Mutating a minibinder against a Sel1 repeat family protein

A tryptophan on one of the target's helices offered both a broad aromatic face and a hydrogen-bonding group, in a site that mixed hydrophobic and charged side chains. The target was a Sel1 repeat family protein from Prevotellaceae, and its partner was an 81-residue minibinder. Every structure and binding outcome here came from computation, not measurement.

Target sequence: MKNLWRTFFGFSDNGADETFAQALERAKHLLEINNYEDACRVLKYAEKYGNAEGMYQYGWCCWRGTGVVEDAVKAVRLWQKAASMGYQPAIRRCESIKDFIASIQ

Starting binder sequence: NLASIYPDPEYAHLAFVSAFAEGGGELSDEFLKEMENTGNDDIRKLVEEILKASPEEREKKKKRLRRLAPQYKEIVKIYNQ

The starting binder met the target mainly through helices 1 and 4. Helix 1 lay against target W60, W63, R64, R93, S96 and F100. Helix 4 ran from target E70 past A72, V73 and V76 to I97, I101 and Q105. Each design was made from, and compared with, the best binder so far, called the reference.

Design 1. The Q71->K variant was predicted to be a far worse binder than the reference. Binder Q71, in helix 4, had hydrogen-bonded to the backbone of target A72 and rested against V73. With lysine, the binder could not be placed reliably, so its new contacts were unknown. A longer, charged side chain probably could not reproduce the amide's fit to the backbone. Q71 stayed.

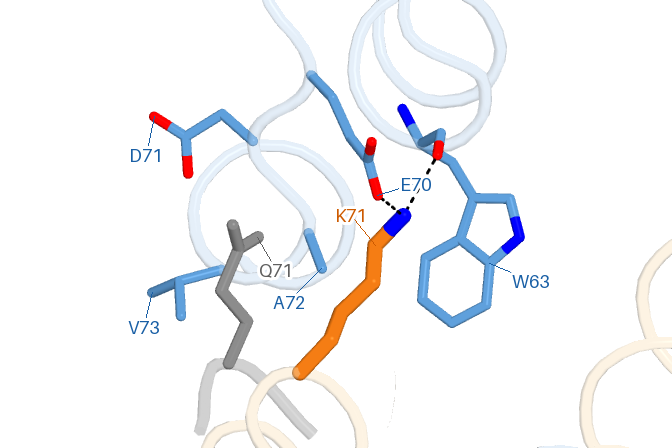
Q71->K with target W63, E70, D71, A72 and V73, showing the old side chain in gray, the new one in orange and target residues in blue. Throughout, dashed lines are the polar contacts of just the one model drawn; the text goes by what most predictions agree on, which may be fewer bonds.

Design 2. Following R67->Q, predicted binding to the target was reduced. Binder R67, in helix 4, had formed a salt bridge with target E70, which neutral glutamine could not supply. The lost charge pair was a plausible cause, but the modelled complex was too uncertain to confirm it. The mutation was dropped.

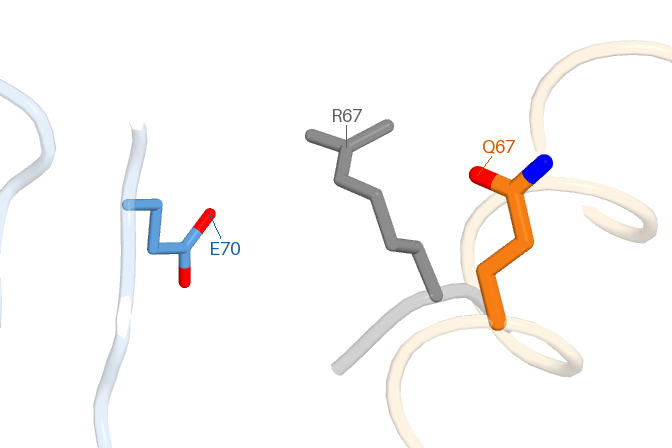
R67->Q beside target E70.

Design 3. For the H13->K variant, the computed affinity improved. Binder H13, in helix 1, had made no consistent contact, whereas lysine formed a salt bridge with target E70 and a hydrogen bond to the backbone of W63. Its reach and positive charge apparently outweighed the loss of packing between binder Y11 and target R93. This design became the reference.

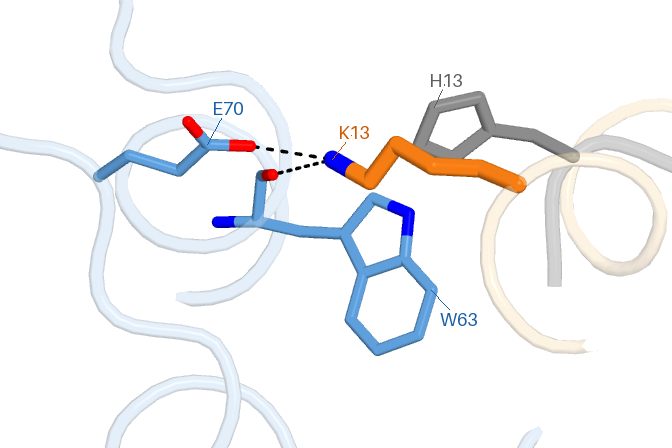
H13->K with target W63 and E70.

Design 4. Under E74->Q, the modelled interface became neither stronger nor weaker. In binder helix 4, both glutamate and glutamine leaned on target V73. Their similar shapes suggested that this contact did not depend on charge. The reference kept E74.

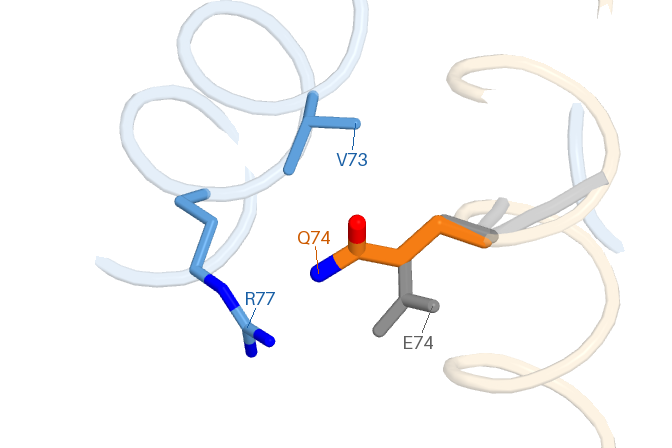
E74->Q with target V73 and R77.

Design 5. Carrying L2->F and Y11->L, the design was predicted to bind more strongly than the reference. Binder position 2, in the opening loop, traded a glancing contact with target I104 for one with F100. In helix 1, binder Y11 had hydrogen-bonded to target R93, S96 and the I97 backbone. Leucine gave up those bonds but kept the packing against S96, I97 and F100. A compact hydrophobic group may have sufficed there, though neither mutation was tested alone. Both were carried forward.

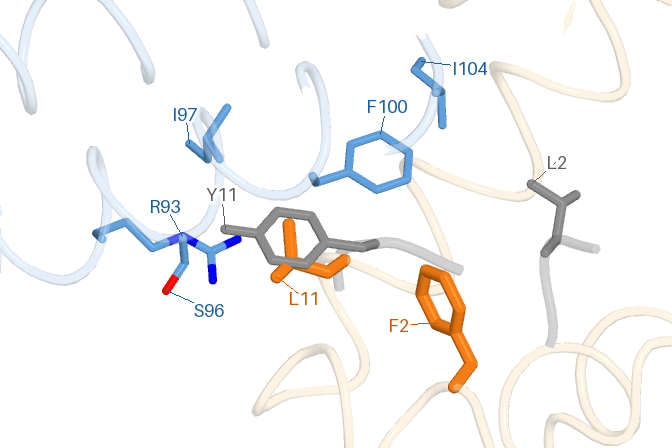
Y11->L and L2->F with target R93, S96, I97, F100 and I104.

Design 6. The predicted affinity for Y79->F was classed as essentially unaltered. Binder Y79, in helix 4, had hydrogen-bonded to the backbone of target C94 while lying against I97, K98 and I101. Phenylalanine kept that packing and added target V76 and C94, perhaps offsetting the missing hydroxyl. Elsewhere, binder Y6 came away from target F100. Y79 was retained.

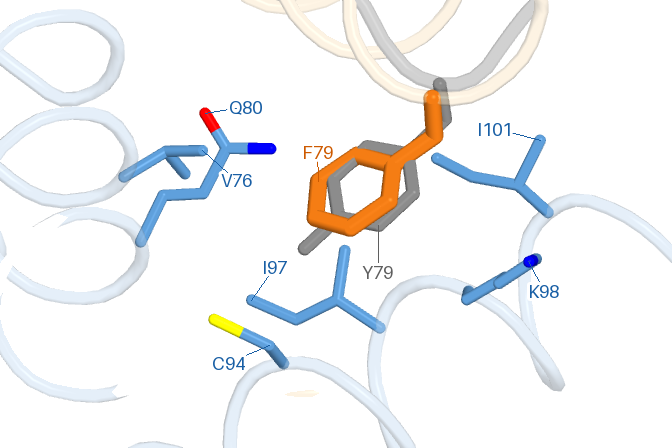
Y79->F among target V76, C94, I97, K98 and I101.

Design 7. Against this target, the I75->L variant was a worse predicted binder than the reference. Binder I75, in helix 4, had sat against target A72, V73 and V76, and leucine reached these and W63 too. Binder Y79 gained target V76, while binder I78 lost target R77. The contacts did not clearly explain the decline, though isoleucine's branching may have fitted better. The mutation was discarded.

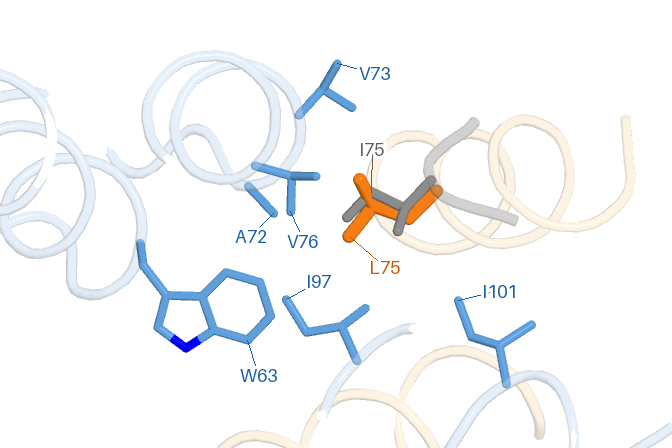
I75->L with target W63, A72, V73 and V76.

Design 8. Following L51->R and Y79->F, computed binding was about the same. Binder position 51, in helix 3, had no lasting target contact with either side chain. Binder F79 again exchanged the hydrogen bond to target C94 for packing against V76 and C94, consistent with design 6. Binder F2 picked up target I104, and binder I78 left target R77. Neither mutation was kept.

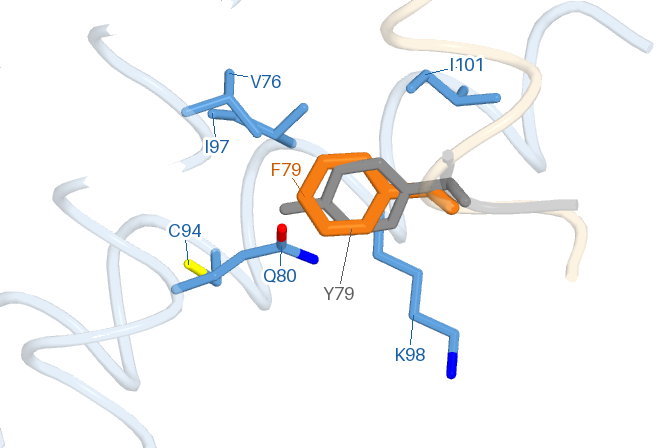
Y79->F with target V76, Q80, C94, I97, K98 and I101.

Design 9. For the variant with D8->S and A15->I, the predicted affinity declined. Binder loop residue D8 had formed a salt bridge with target R93, which serine only grazed. In helix 1, binder position 15 touched target F100 before and after. Binder F2 and Y6 gained target I104 and D99, while binder L11 and I78 lost target S96 and R77. Lost charge, added bulk or both could have been responsible. The reference stood.

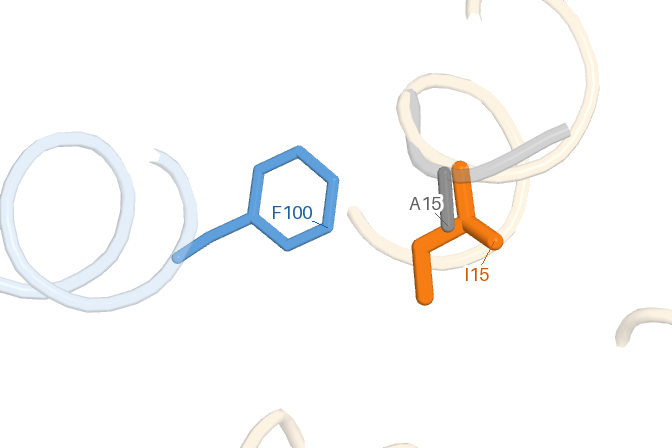
A15->I beside target F100.

Design 10. Under R67->V, the modelled interface became weaker. The short, nonpolar valine in binder helix 4 lost arginine's salt bridge to target E70 and found no steady replacement. Together with design 2, this suggested that a long, positive side chain was useful here. R67 remained.

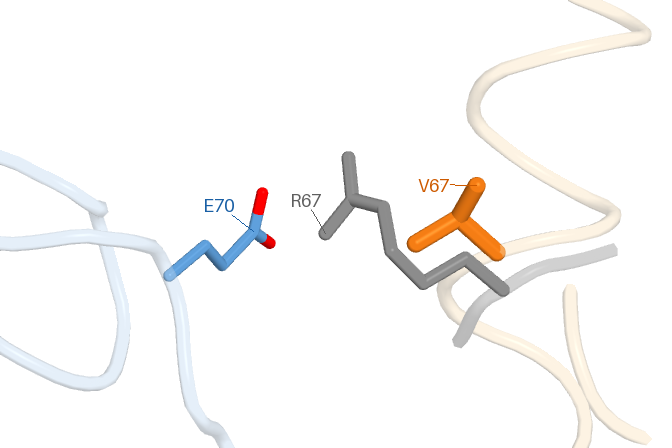
R67->V beside target E70.

Design 11. Carrying Y6->K, the design was expected to bind about as well as the reference. In the opening loop, binder Y6 had rested on target F100 and hydrogen-bonded to S103, and lysine did neither. New packing of binder I5 on target F100, and of binder K13 on target W63, may have compensated. The mutation was not adopted.

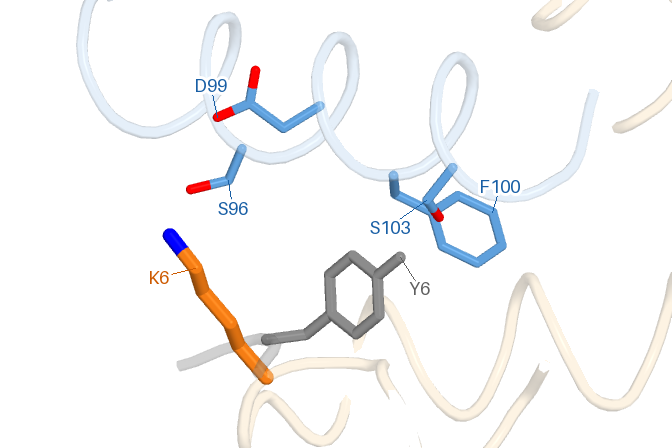
Y6->K with target S96, D99, F100 and S103.

Design 12. The predicted affinity for E10->M was classed as improved. Binder E10, in helix 1, had lain against target W60 and W63, with a hydrogen bond to W63 and a salt bridge to target R64. Methionine gave up the polar bonds, kept both tryptophans and extended to target R93 and I97. A flexible, nonpolar chain seemed to suit this aromatic patch better than a carboxylate. The gain came even though binder Y6 lost target F100 and binder R67 lost its bridge to target E70. This design became the reference.

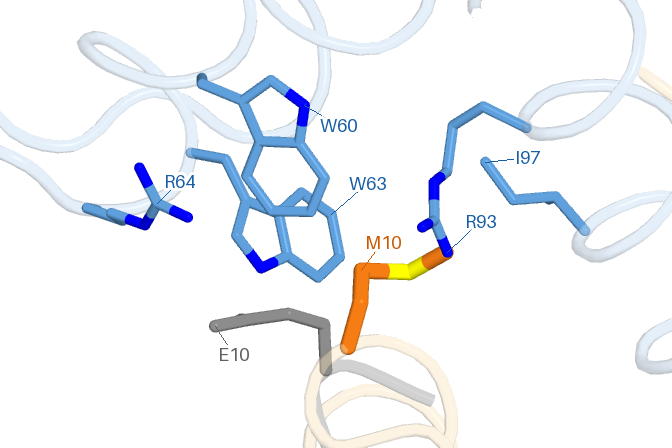
E10->M with target W60, W63, R64, R93 and I97.

Design 13. The M10->D variant was computed to be a worse binder than the reference. Aspartate restored the hydrogen bond to target W63 and the salt bridge to target R64, but did not reach R93 or I97. Binder Y6 and L11 gained packing on target F100 and I97 without rescuing it. Both acids had now trailed methionine, possibly because stripping water from a charge beside the tryptophans was costly. M10 stayed.

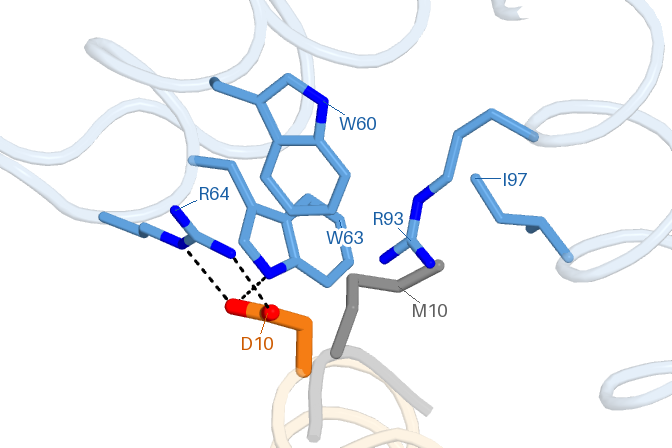
M10->D with target W60, W63, R64, R93 and I97.

Design 14. Following S4->L, predicted binding was essentially unaltered. Neither side chain at this binder loop position engaged the target consistently, so the added hydrophobic surface presumably had nothing to cover. The salt bridge from binder E74 to target R77 disappeared at no evident cost. The reference kept S4.

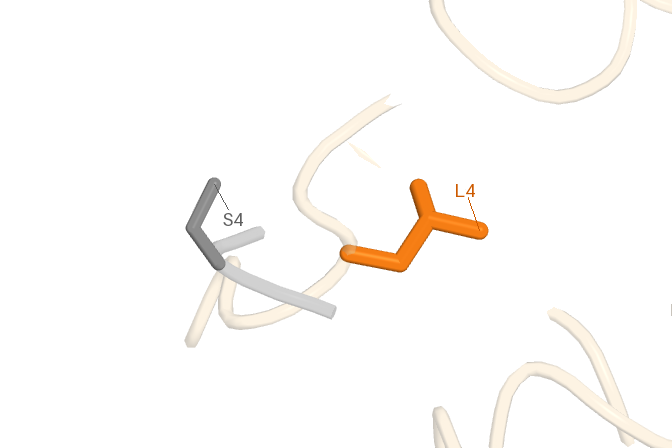
S4->L, with the old binder laid onto the new pose and no target residue near enough to draw.

Design 15. For the N1->S variant, the computed affinity held steady. The binder's first residue made no persistent target contact as asparagine or serine, which probably explained why exchanging these small polar groups mattered little. The mutation was set aside.

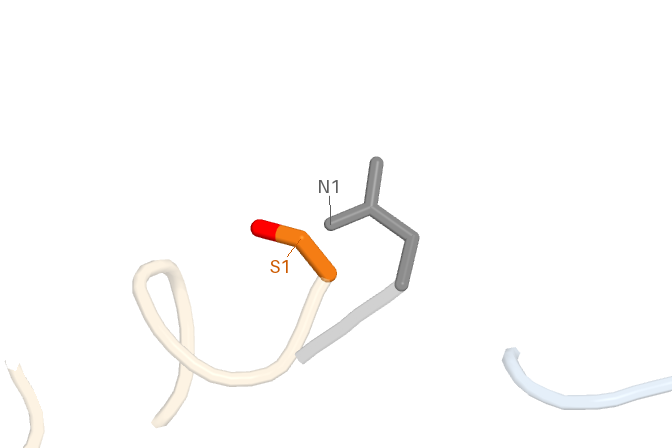
N1->S, with no target residue near enough to draw.

Design 16. Under V76->Y, the predicted interface was about as strong as before. Binder V76, in helix 4, had touched target I101, and the larger tyrosine also reached I104. Binder F2 gained target F100 and I104, and binder L11 gained target I97, while binder E74 lost its bridge to target R77. The position evidently had room for a ring, but the extra packing brought no net benefit. Valine was retained.

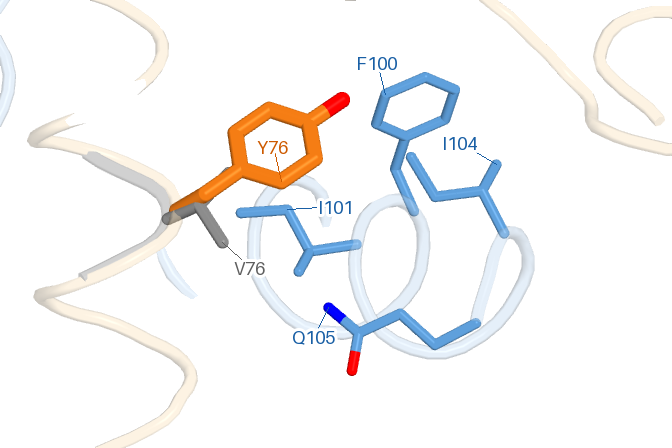
V76->Y with target F100, I101, I104 and Q105.

Design 17. Carrying M10->D and I75->L, the design was a weaker predicted binder than the reference. Binder D10 again traded packing on target R93 and I97 for polar bonds to target W63 and R64, while binder L75 kept target A72, V73 and V76. Among other shifts, binder Q71 and Y72 lost target V73 and W63, and binder Y79 lost its hydrogen bond to target C94. Each mutation had been unfavorable alone, so both may have contributed. Neither was kept.

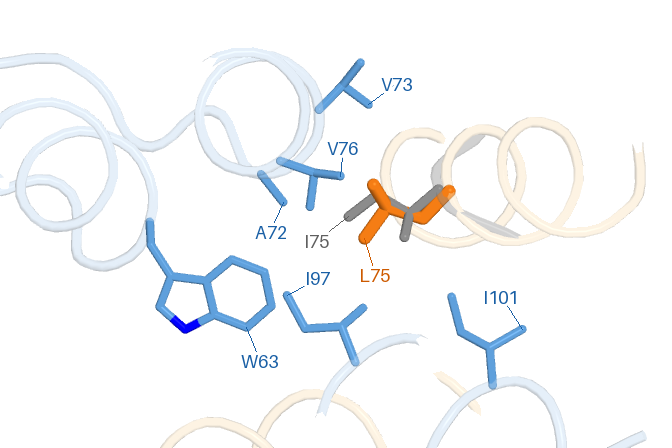
I75->L with target W63, A72, V73, V76, I97 and I101.

Design 18. The computed affinity for L11->H fell in the same class as the reference. In that reference, binder L11 in helix 1 packed against target S96. Histidine hydrogen-bonded to the side chain and backbone of S96 and lay against target F100. Binder D8 also gained a hydrogen bond to target S96, while binder E74 lost its bridge to target R77. The position appeared to tolerate a polar ring without profiting from it. L11 stayed.

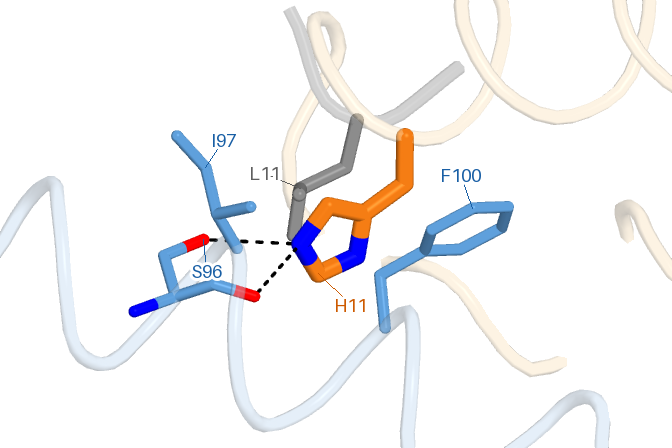
L11->H with target S96, I97 and F100.

Design 19. The variant with N1->S and L51->R was predicted to be about as good a binder as the reference. Neither the binder's first residue nor position 51 in helix 3 held a target contact before or after, in keeping with designs 8 and 15. The reference was unchanged.

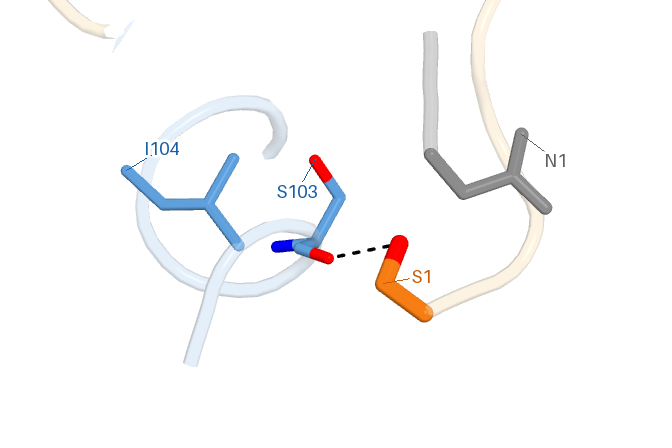
N1->S, with the old binder laid onto the new pose and target S103 and I104 drawn.

The best binder overall was design 12, which carried L2->F, E10->M, Y11->L and H13->K. It was predicted to bind far better than the starting design, and its interface was modelled with confidence.

Final binder sequence: NFASIYPDPMLAKLAFVSAFAEGGGELSDEFLKEMENTGNDDIRKLVEEILKASPEEREKKKKRLRRLAPQYKEIVKIYNQ

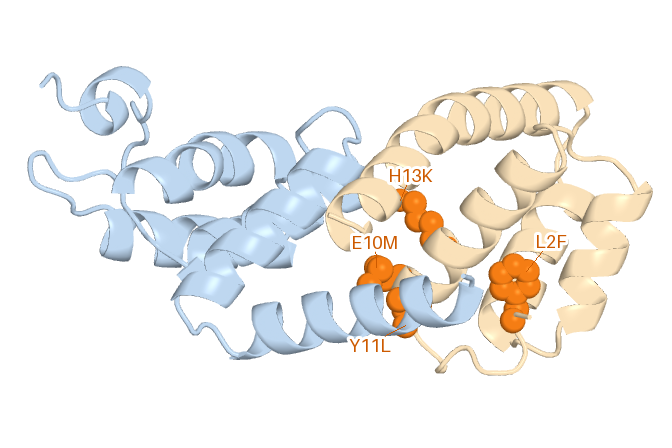
The whole final complex, with the target in pale blue, the binder in pale orange and the side chains that differ from the start as orange spheres.

On binder helix 1, the predictions favored a flexible hydrophobic residue at position 10, against target W60, W63, R93 and I97, and a lysine at position 13 to reach target E70 and the W63 backbone. Position 11 accepted leucine or histidine. Binder I5, L14 and A15 covered target F100, and binder D8 paired with target R93.

On binder helix 4, they favored glutamine at position 71 for the target A72 backbone, and isoleucine at 75 for target A72, V73 and V76. Either tyrosine or phenylalanine served at 79, against target I97, K98 and I101. Arginine was preferred at 67, although in the final model the bridges to target E70 came from binder K13 and R64.

The tested changes at binder positions 1, 4, 6, 51, 74 and 76 made little difference, and extra contacts alone did not ensure better predicted binding. The predictions argued for avoiding an acid at binder position 10, glutamine or valine at 67, leucine at 75, the combination of D8->S and A15->I, and above all lysine at 71.